The target was a TonB family protein from Gammaproteobacteria, possibly a single domain of it: MIEFLLAANLVTYLNNPKYEVESCSVTPFELVTVTDPMWPTDTFELEGEVNLRAYVDSAGTVISSDIVTSTPLRIFDRAAKRALAKWKFNKSEANERCFNVKFKFELSD

The starting design was a 69-residue minibinder: MSEELRRLRAEIRALARRAEESGDYAEPARLADEAIRRYFRETGQTQPLKAYPRRPDGTQLTDEEYAAQ

Predicted structure:
Amino acid sequence: MIEFLLAANLVTYLNNPKYEVESCSVTPFELVTVTDPMWPTDTFELEGEVNLRAYVDSAGTVISSDIVTSTPLRIFDRAAKRALAKWKFNKSEANERCFNVKFKFELSD
Amino acid sequence: MSEELRRLRAEIRALARRAEESGDYAEPARLADEAIRRYFRETGQTQPLKAYPRRPDGTQLTDEEYAAQ
């Protein structure tokens, strides 16, 4: 799959297997800005996964998200929501779009 | 997996065992946080993975500055 970033000569969409994104309605989309979550503090967990449903407005801004599942429970949830809140999608005529987003947390190179 | 990562993972597991054995979770958790932050800093990994161009002085453009280009 080819993923396009807007413009620019030096801004790239990371091809990072730690993120999986799928439109709820099988509608084409592009990610403009992707931000990694911060690793949570005060935990000994070495890995985790958070599945979210994001709701995105016509400007491409994430307006809200819901935790669908997470493992381990609660440890990585806030980090994932905070990162997703900074993401930007392409602009669209649709007033509200829905995306399923998965974050894979692991200490890796 | 890199040797640095193997050592970090081993350190965190040891801290978790220490916490379980002693019943004191505060200090081992603080040490784990410090080790993880050190690992990210030393391997060059940053919280934002998006890399805007750096200016000649080494500073990065902000989202607003980049969008204005």
């Amino acid at each position: 799959m080819i993923e396009f970033l807007l413009a620019a000569n030096l801004v790239t969409y990371l091809n990072n297997p730690k993120y999986e994104v799928e439109s709820c309605s099988v509608t084409p989309f592009e990610l403009v800005t992707v931000t990694d979550p911060m690793w949570p503090t005060d935990t000994f967990e070495l890995e985790g996964e958070v599945n979210l449903r994001a709701y995105v407005d016509s400007a491409g801004t994430v307006i809200s998200s819901d935790i669908v599942t997470s493992t381990p429970l609660r440890i990585f949830d806030r980090a994932a929501k905070r990162a997703l809140a900074k993401w930007k999608f392409n602009k669209s005529e649709a007033n509200e779009r829905c995306f399923n987003v998965k974050f894979k947390f692991e200490l890796s190179d | 997996m890199s040797e640095e990562l193997r050592r970090l993972r081993a350190e965190i597991r040891a801290l978790a065992r220490r916490a379980e054995e002693s019943g004191d979770y505060a200090e081992p958790a603080r040490l784990a946080d410090e080790a993880i932050r050190r690992y990210f800093r030393e391997t060059g990994q940053t919280q934002p993975l998006k890399a805007y161009p750096r200016r000649p002085d080494g500073t990065q453009l902000t989202d607003e500055e980049y969008a204005a280009q």

The binder's first two helices enclosed target Phe44. Helix 1 also lay against target Leu46 and Leu107, and helix 2 against Trp39, Thr41 and Asp42. Binder Ser2 and Tyr39 hydrogen-bonded to target Asp109, while the loop after helix 2 reached target Asp36 and Met38. All structures and binding outcomes here were computed, not measured.

## Variant 1: I36L

Following I36L, the target was predicted to be bound about as well as by the starting design. This helix 2 position kept its contact with target Trp39 and added Leu107 as the binder repositioned. Either hydrophobic isomer seemed to fit, and the mutation was not kept.

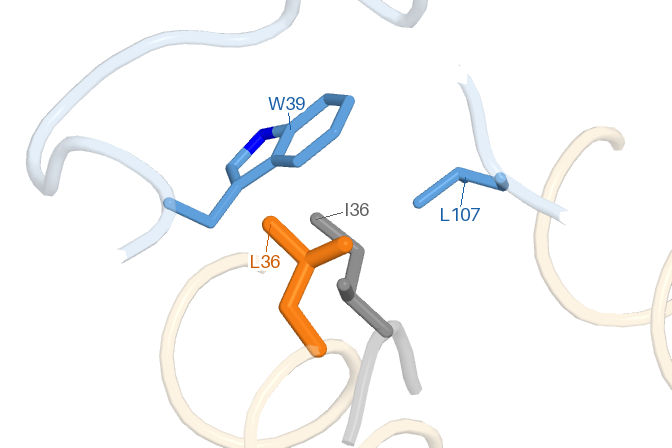
I36L beside target Trp39 and Leu107, with the old side chain gray, the new one orange and target residues blue. The close-ups each come from a single predicted structure, whose polar contacts are dashed; the description keeps to bonds found in a majority of the models.

## Variant 2: K50E

With K50E, the binder was a tighter predicted partner and became the current lead. In the loop, lysine had only grazed target Val34; glutamate rested against Met38 in an altered pose. The charge reversal may have suited a surface bearing target Arg78 and Lys86.

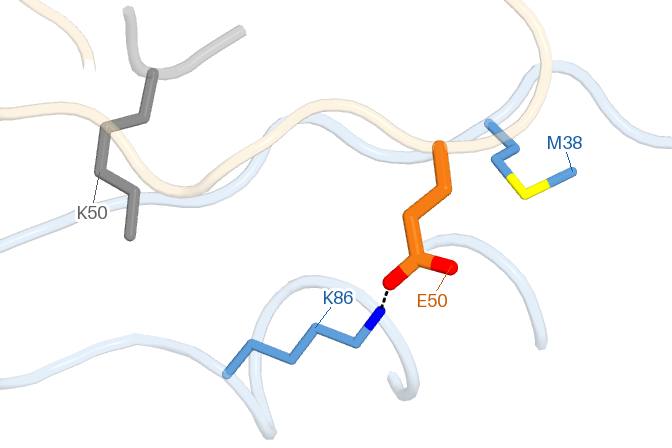
K50E with target Met38 and Lys86, the old binder overlaid on the new pose.

## Variant 3: L15V, Y25W

L15V with Y25W ranked far below the current lead in predicted binding. Binder Leu15 in helix 1 had contacted target Phe44, and Tyr25 in helix 2 had brushed it. No reliable complex emerged, so neither the shorter valine nor the bulkier tryptophan could be singled out.

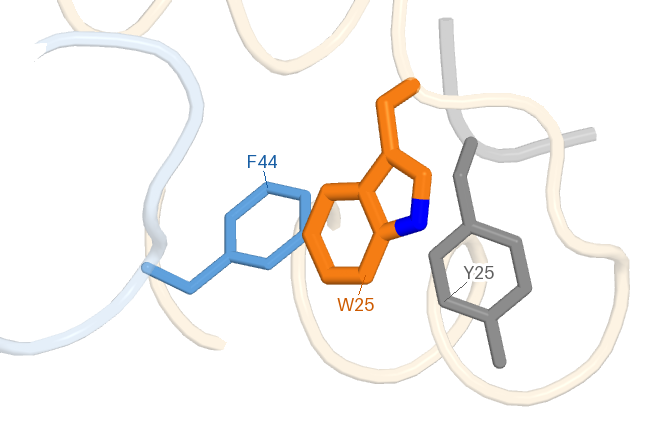
Y25W near target Phe44, the variant overlaid on the earlier pose.

## Variant 4: A29L, I36L

With A29L and I36L in place, the model suggested better binding, and both were carried forward. In helix 2, Ala29 had touched only target Asp42, whereas leucine also reached Thr43 and Phe44. Binder Leu36 stayed on target Trp39, and binder Tyr25 settled against Phe44. Fuller burial of that ring plausibly helped, although A29L was never tested alone.

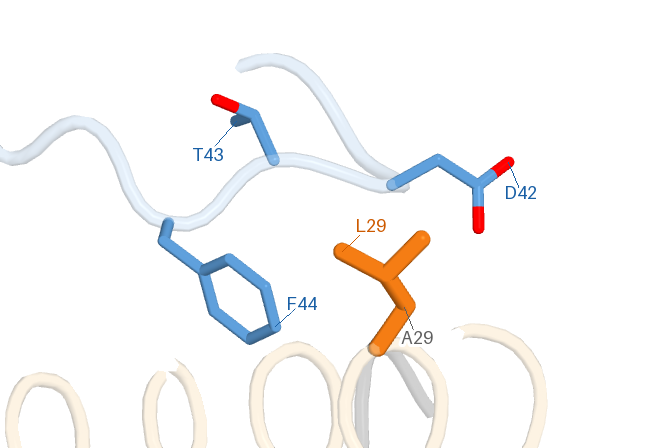
A29L against target Asp42, Thr43 and Phe44.

## Variant 5: L49W

L49W was predicted to reduce affinity relative to the current lead. The larger loop side chain added target Pro40 to leucine's contacts with Trp39 and Thr41. However, binder Glu50 lost its backbone hydrogen bond with target Trp39 and its salt bridge to Arg78, which may have outweighed the extra packing.

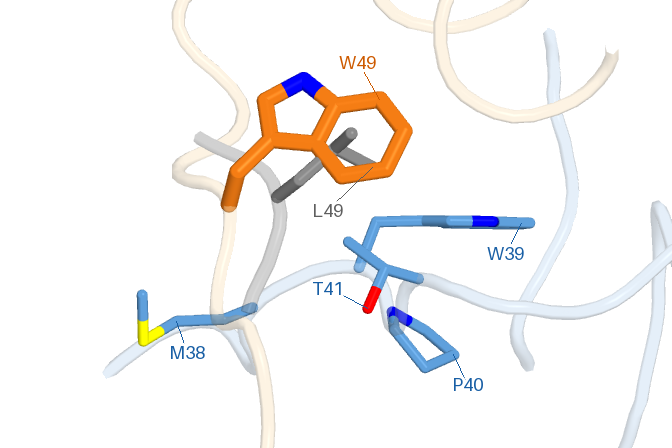
L49W among target Met38, Trp39, Pro40 and Thr41.

## Variant 6: S2Y, Q47V, Y66E

What S2Y, Q47V and Y66E produced was much weaker predicted binding. Binder Ser2 had hydrogen-bonded to target Asp109, loop residue Gln47 had bonded to target Pro37's backbone and touched Met38, and Tyr66 in helix 3 had skimmed target Arg82. Valine cannot make glutamine's side-chain bond, but without a trustworthy pose the cause remained open.

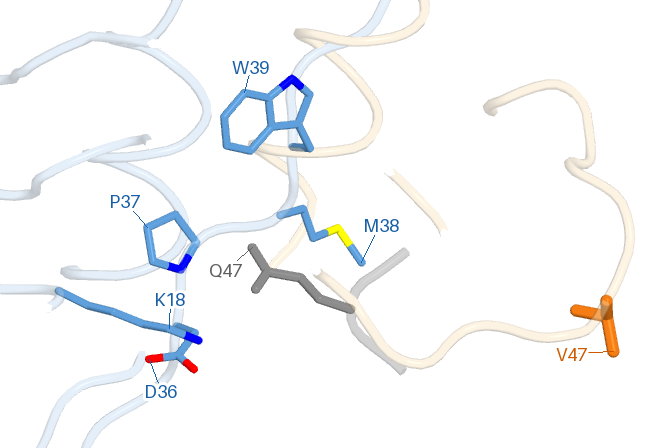
Q47V near target Pro37 and Met38, the variant overlaid on the earlier pose.

## Variant 7: A16G

After A16G, modelled binding roughly matched the current lead, which stayed. Losing the helix 1 methyl group left little contact with target Phe44, while binder Arg13 gained contact with target Leu46 and binder Leu61's backbone bonded to target Arg78. The methyl appeared dispensable.

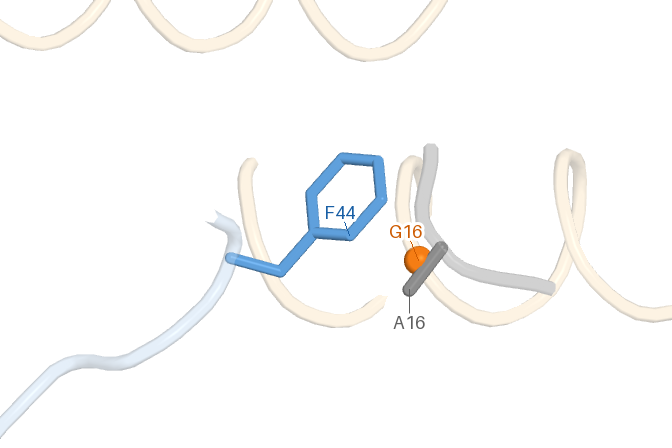
A16G beside target Phe44.

## Variant 8: E50R

E50R made the binder a looser predicted partner. Glutamate had touched target Met38, made backbone hydrogen bonds with Trp39 and Thr41, and formed a salt bridge with Arg78. Arginine held no lasting contact, and neighbouring loop residues lost packing as the binder moved. Repulsion from target Arg78 was a plausible cause.

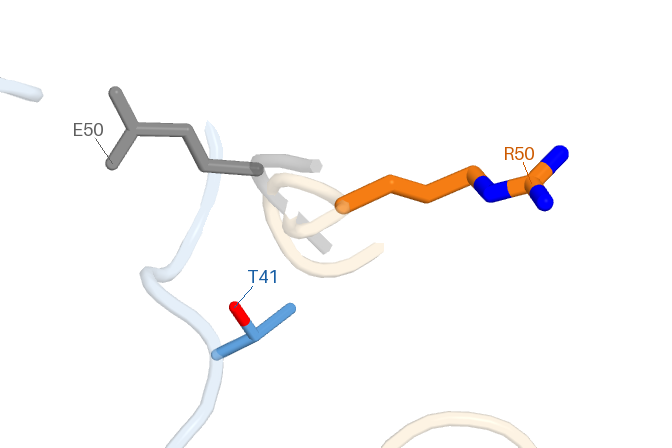
E50R near target Thr41, the old binder overlaid on the new pose.

## Variant 9: L8F, A19P, D33S

L8F, A19P and D33S together ranked above the current lead in predicted binding, and all were kept. In helix 1, Phe8 lay against target Leu107, which leucine had scarcely reached, and Pro19 retained alanine's contact with target Phe44. In helix 2, Ser33 preserved aspartate's contact with target Thr41 and its hydrogen bond to Asp42's backbone, without placing a negative charge beside that acid. Better packing and less repulsion could both have contributed.

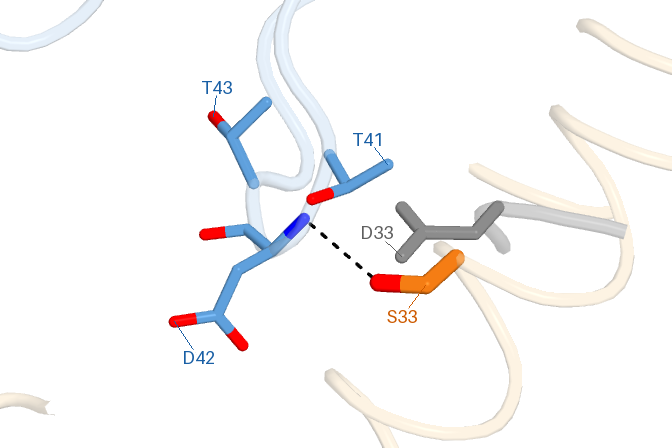
D33S beside target Thr41, Asp42 and Thr43.

## Variant 10: A16I, S33N, A51G

With A16I, S33N and A51G, the model indicated far worse binding. Binder Ile16 still touched target Phe44, and Asn33 added packing and a hydrogen bond to target Asp42. In the loop, Gly51 lost alanine's backbone bond to target Thr41 and its contact with Asp42. A loosened loop or crowding at Phe44 might have been responsible.

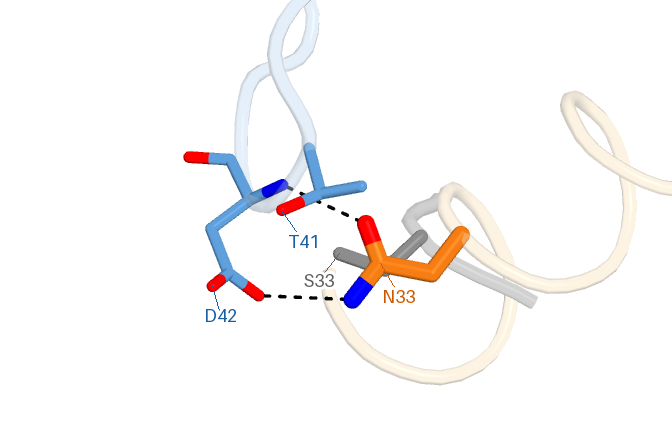
S33N beside target Thr41 and Asp42.

## Variant 11: E50K

E50K was predicted to lower affinity. Restoring lysine exchanged a backbone hydrogen bond to target Arg78 for a glancing contact with Val34. The binder shifted, and its Tyr39 let go of target Asp109. As with arginine, positive charge seemed unsuited to this position.

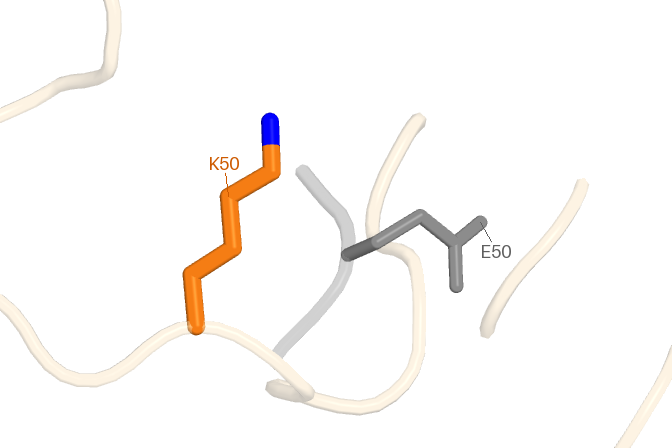
E50K, the old binder overlaid on the new pose, with no target residue close enough to draw.

## Variant 12: S2T, F40M, L49E

S2T, F40M and L49E produced weaker computed binding. Binder Thr2 still bonded to target Asp109, now through its backbone. In helix 2, Met40 largely gave up phenylalanine's packing against target Trp39 and Leu107. Binder Leu49 had by now nestled among target Met38, Arg78, Ala79 and Arg82, with backbone bonds to Trp39 and Thr41; glutamate merely brushed Met38. Either loss of hydrophobic packing could have mattered.

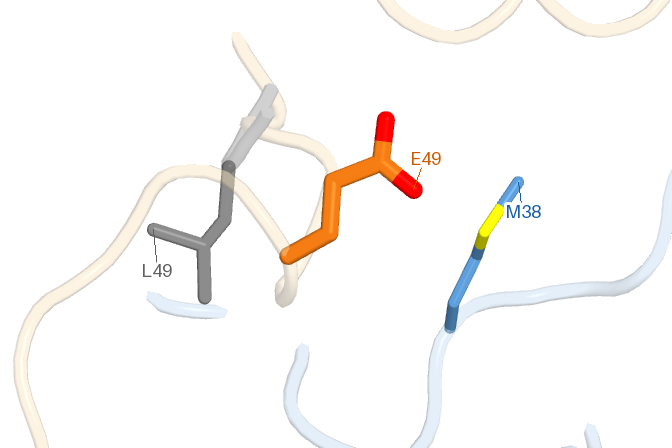
L49E near target Met38, the old binder overlaid on the new pose.

## Variant 13: P48V

Following P48V, the target was expected to be bound far less well. The loop proline had only skimmed target Met38, Trp39 and Thr41. Valine contacted target Pro17 and made a backbone bond with Trp39, but binder Arg13 and Leu15 lost target Leu46 and Phe44, respectively. Proline's rigidity may have mattered more than its contacts.

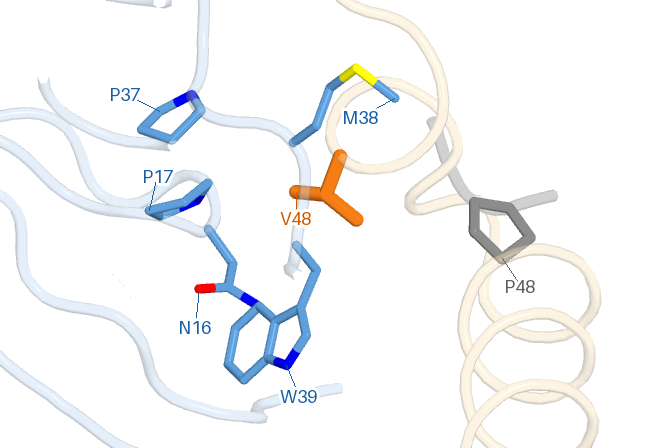
P48V near target Pro17 and Trp39, the old binder overlaid on the new pose.

## Variant 14: A51E

A51E gave the target a looser predicted partner. Alanine had touched target Asp42 and made a backbone bond to Thr41, whereas glutamate found no stable contact and the binder moved. A longer, acidic side chain was probably unwelcome beside Asp42.

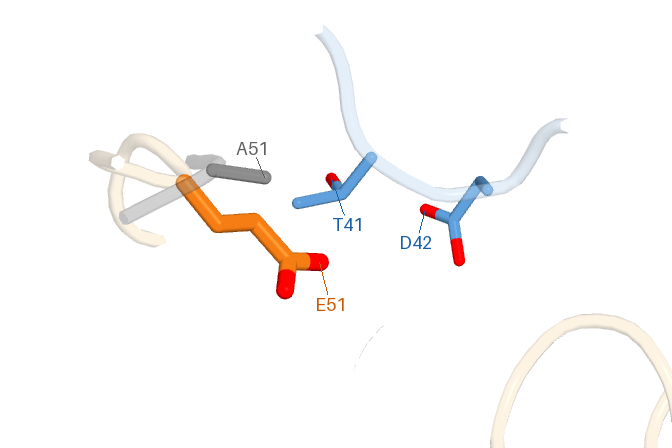
A51E near target Thr41 and Asp42, the old binder overlaid on the new pose.

## Variant 15: P48S

P48S ranked below the current lead in predicted binding. Like valine, serine replaced proline's light contacts with a backbone bond to target Trp39. The binder repositioned, separating its Arg13 from target Leu46 and its Tyr39 from target Asp109. This again suggested that proline shaped the loop.

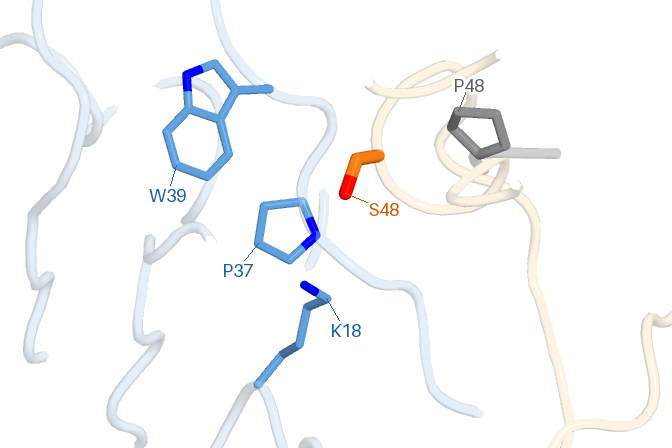
P48S near target Pro37 and Trp39, the old binder overlaid on the new pose.

## Variant 16: L5E

With L5E in place, modelled binding was worse. Leucine in helix 1 had contacted target Leu107 and Asp109; glutamate kept only Leu107. In the altered pose, binder Arg9 gained a salt bridge to target Glu47, but helix 1 lost contacts with target Phe44 and Leu46. An acid likely suited neither the greasy Leu107 nor the negative Asp109.

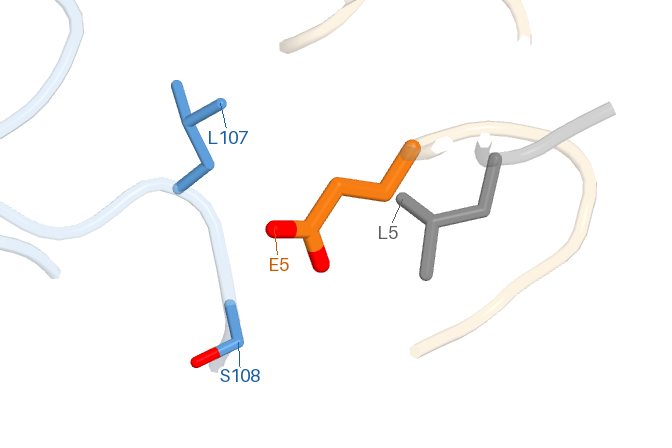
L5E near target Leu107 and Ser108, the old binder overlaid on the new pose.

## Variant 17: A16Y, L49F

A16Y with L49F was predicted to reduce affinity sharply. Binder Tyr16 still met target Phe44, but Phe49 lost leucine's packing and backbone bonds, just grazing target Met38. Either ring may have been too bulky, and their effects were not separated.

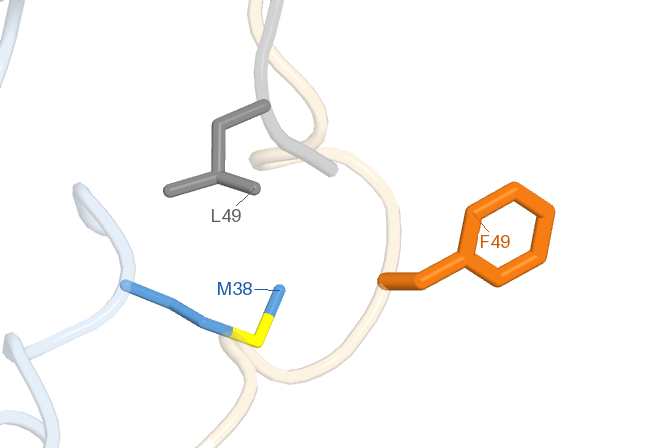
L49F near target Met38, the old binder overlaid on the new pose.

## Variant 18: Q47M

Q47M produced weaker predicted binding. The loop glutamine had made only slight contact with target Met38, while methionine reached Asn16, Pro17 and Trp39. Binder Arg13, Ser33 and Tyr39 lost contacts in the new pose, suggesting that the hydrophobic side chain drew the binder out of position.

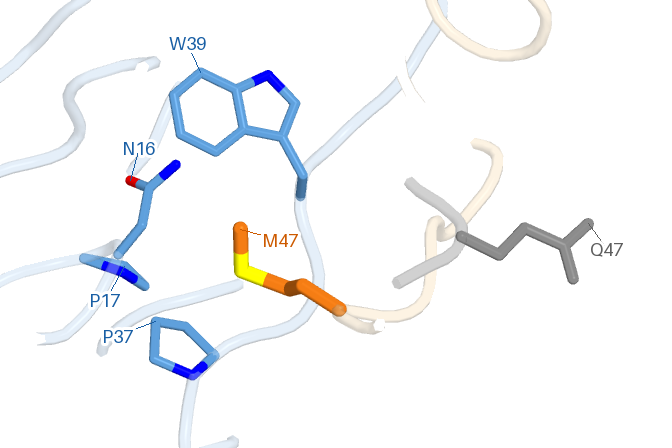
Q47M with target Asn16, Pro17 and Trp39, the old binder overlaid on the new pose.

## The resulting design

Variant 9 was the best overall, with a confidently modelled interface and far better predicted binding than the start. It carried L8F, A19P, A29L, D33S, I36L and K50E: MSEELRRFRAEIRALARRPEESGDYAEPLRLASEALRRYFRETGQTQPLEAYPRRPDGTQLTDEEYAAQ

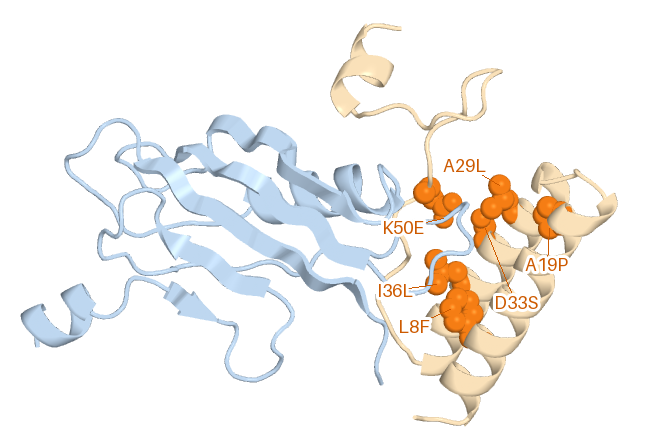
The final complex, with the target pale blue, the binder pale orange and mutated side chains as orange spheres.

## What the target wanted

The predictions favored hydrophobic enclosure of target Phe44, supplied by binder Ile12, Leu15, Pro19, Pro28, Leu29 and Ala32, with a small residue at position 16. Binder Leu5, Phe8, Leu36 and Phe40 covered the patch formed by target Trp39 and Leu107. Among polar contacts, neutral binder Ser33 met target Asp42's backbone, and binder Ser2 and Tyr39 bonded to target Asp109. Binder Arg54 paired with target Asp42, and binder Asp63 with target Arg78 and Arg82.

In the binder's loop, the predictions favored Gln47, a rigid Pro48, an aliphatic Leu49, an acidic Glu50 and a small Ala51, with backbone bonds to target Trp39 and Thr41. They disfavored positive charge at binder position 50, acids at 5 and 51, tryptophan at 49, and added contacts that came at the expense of existing ones.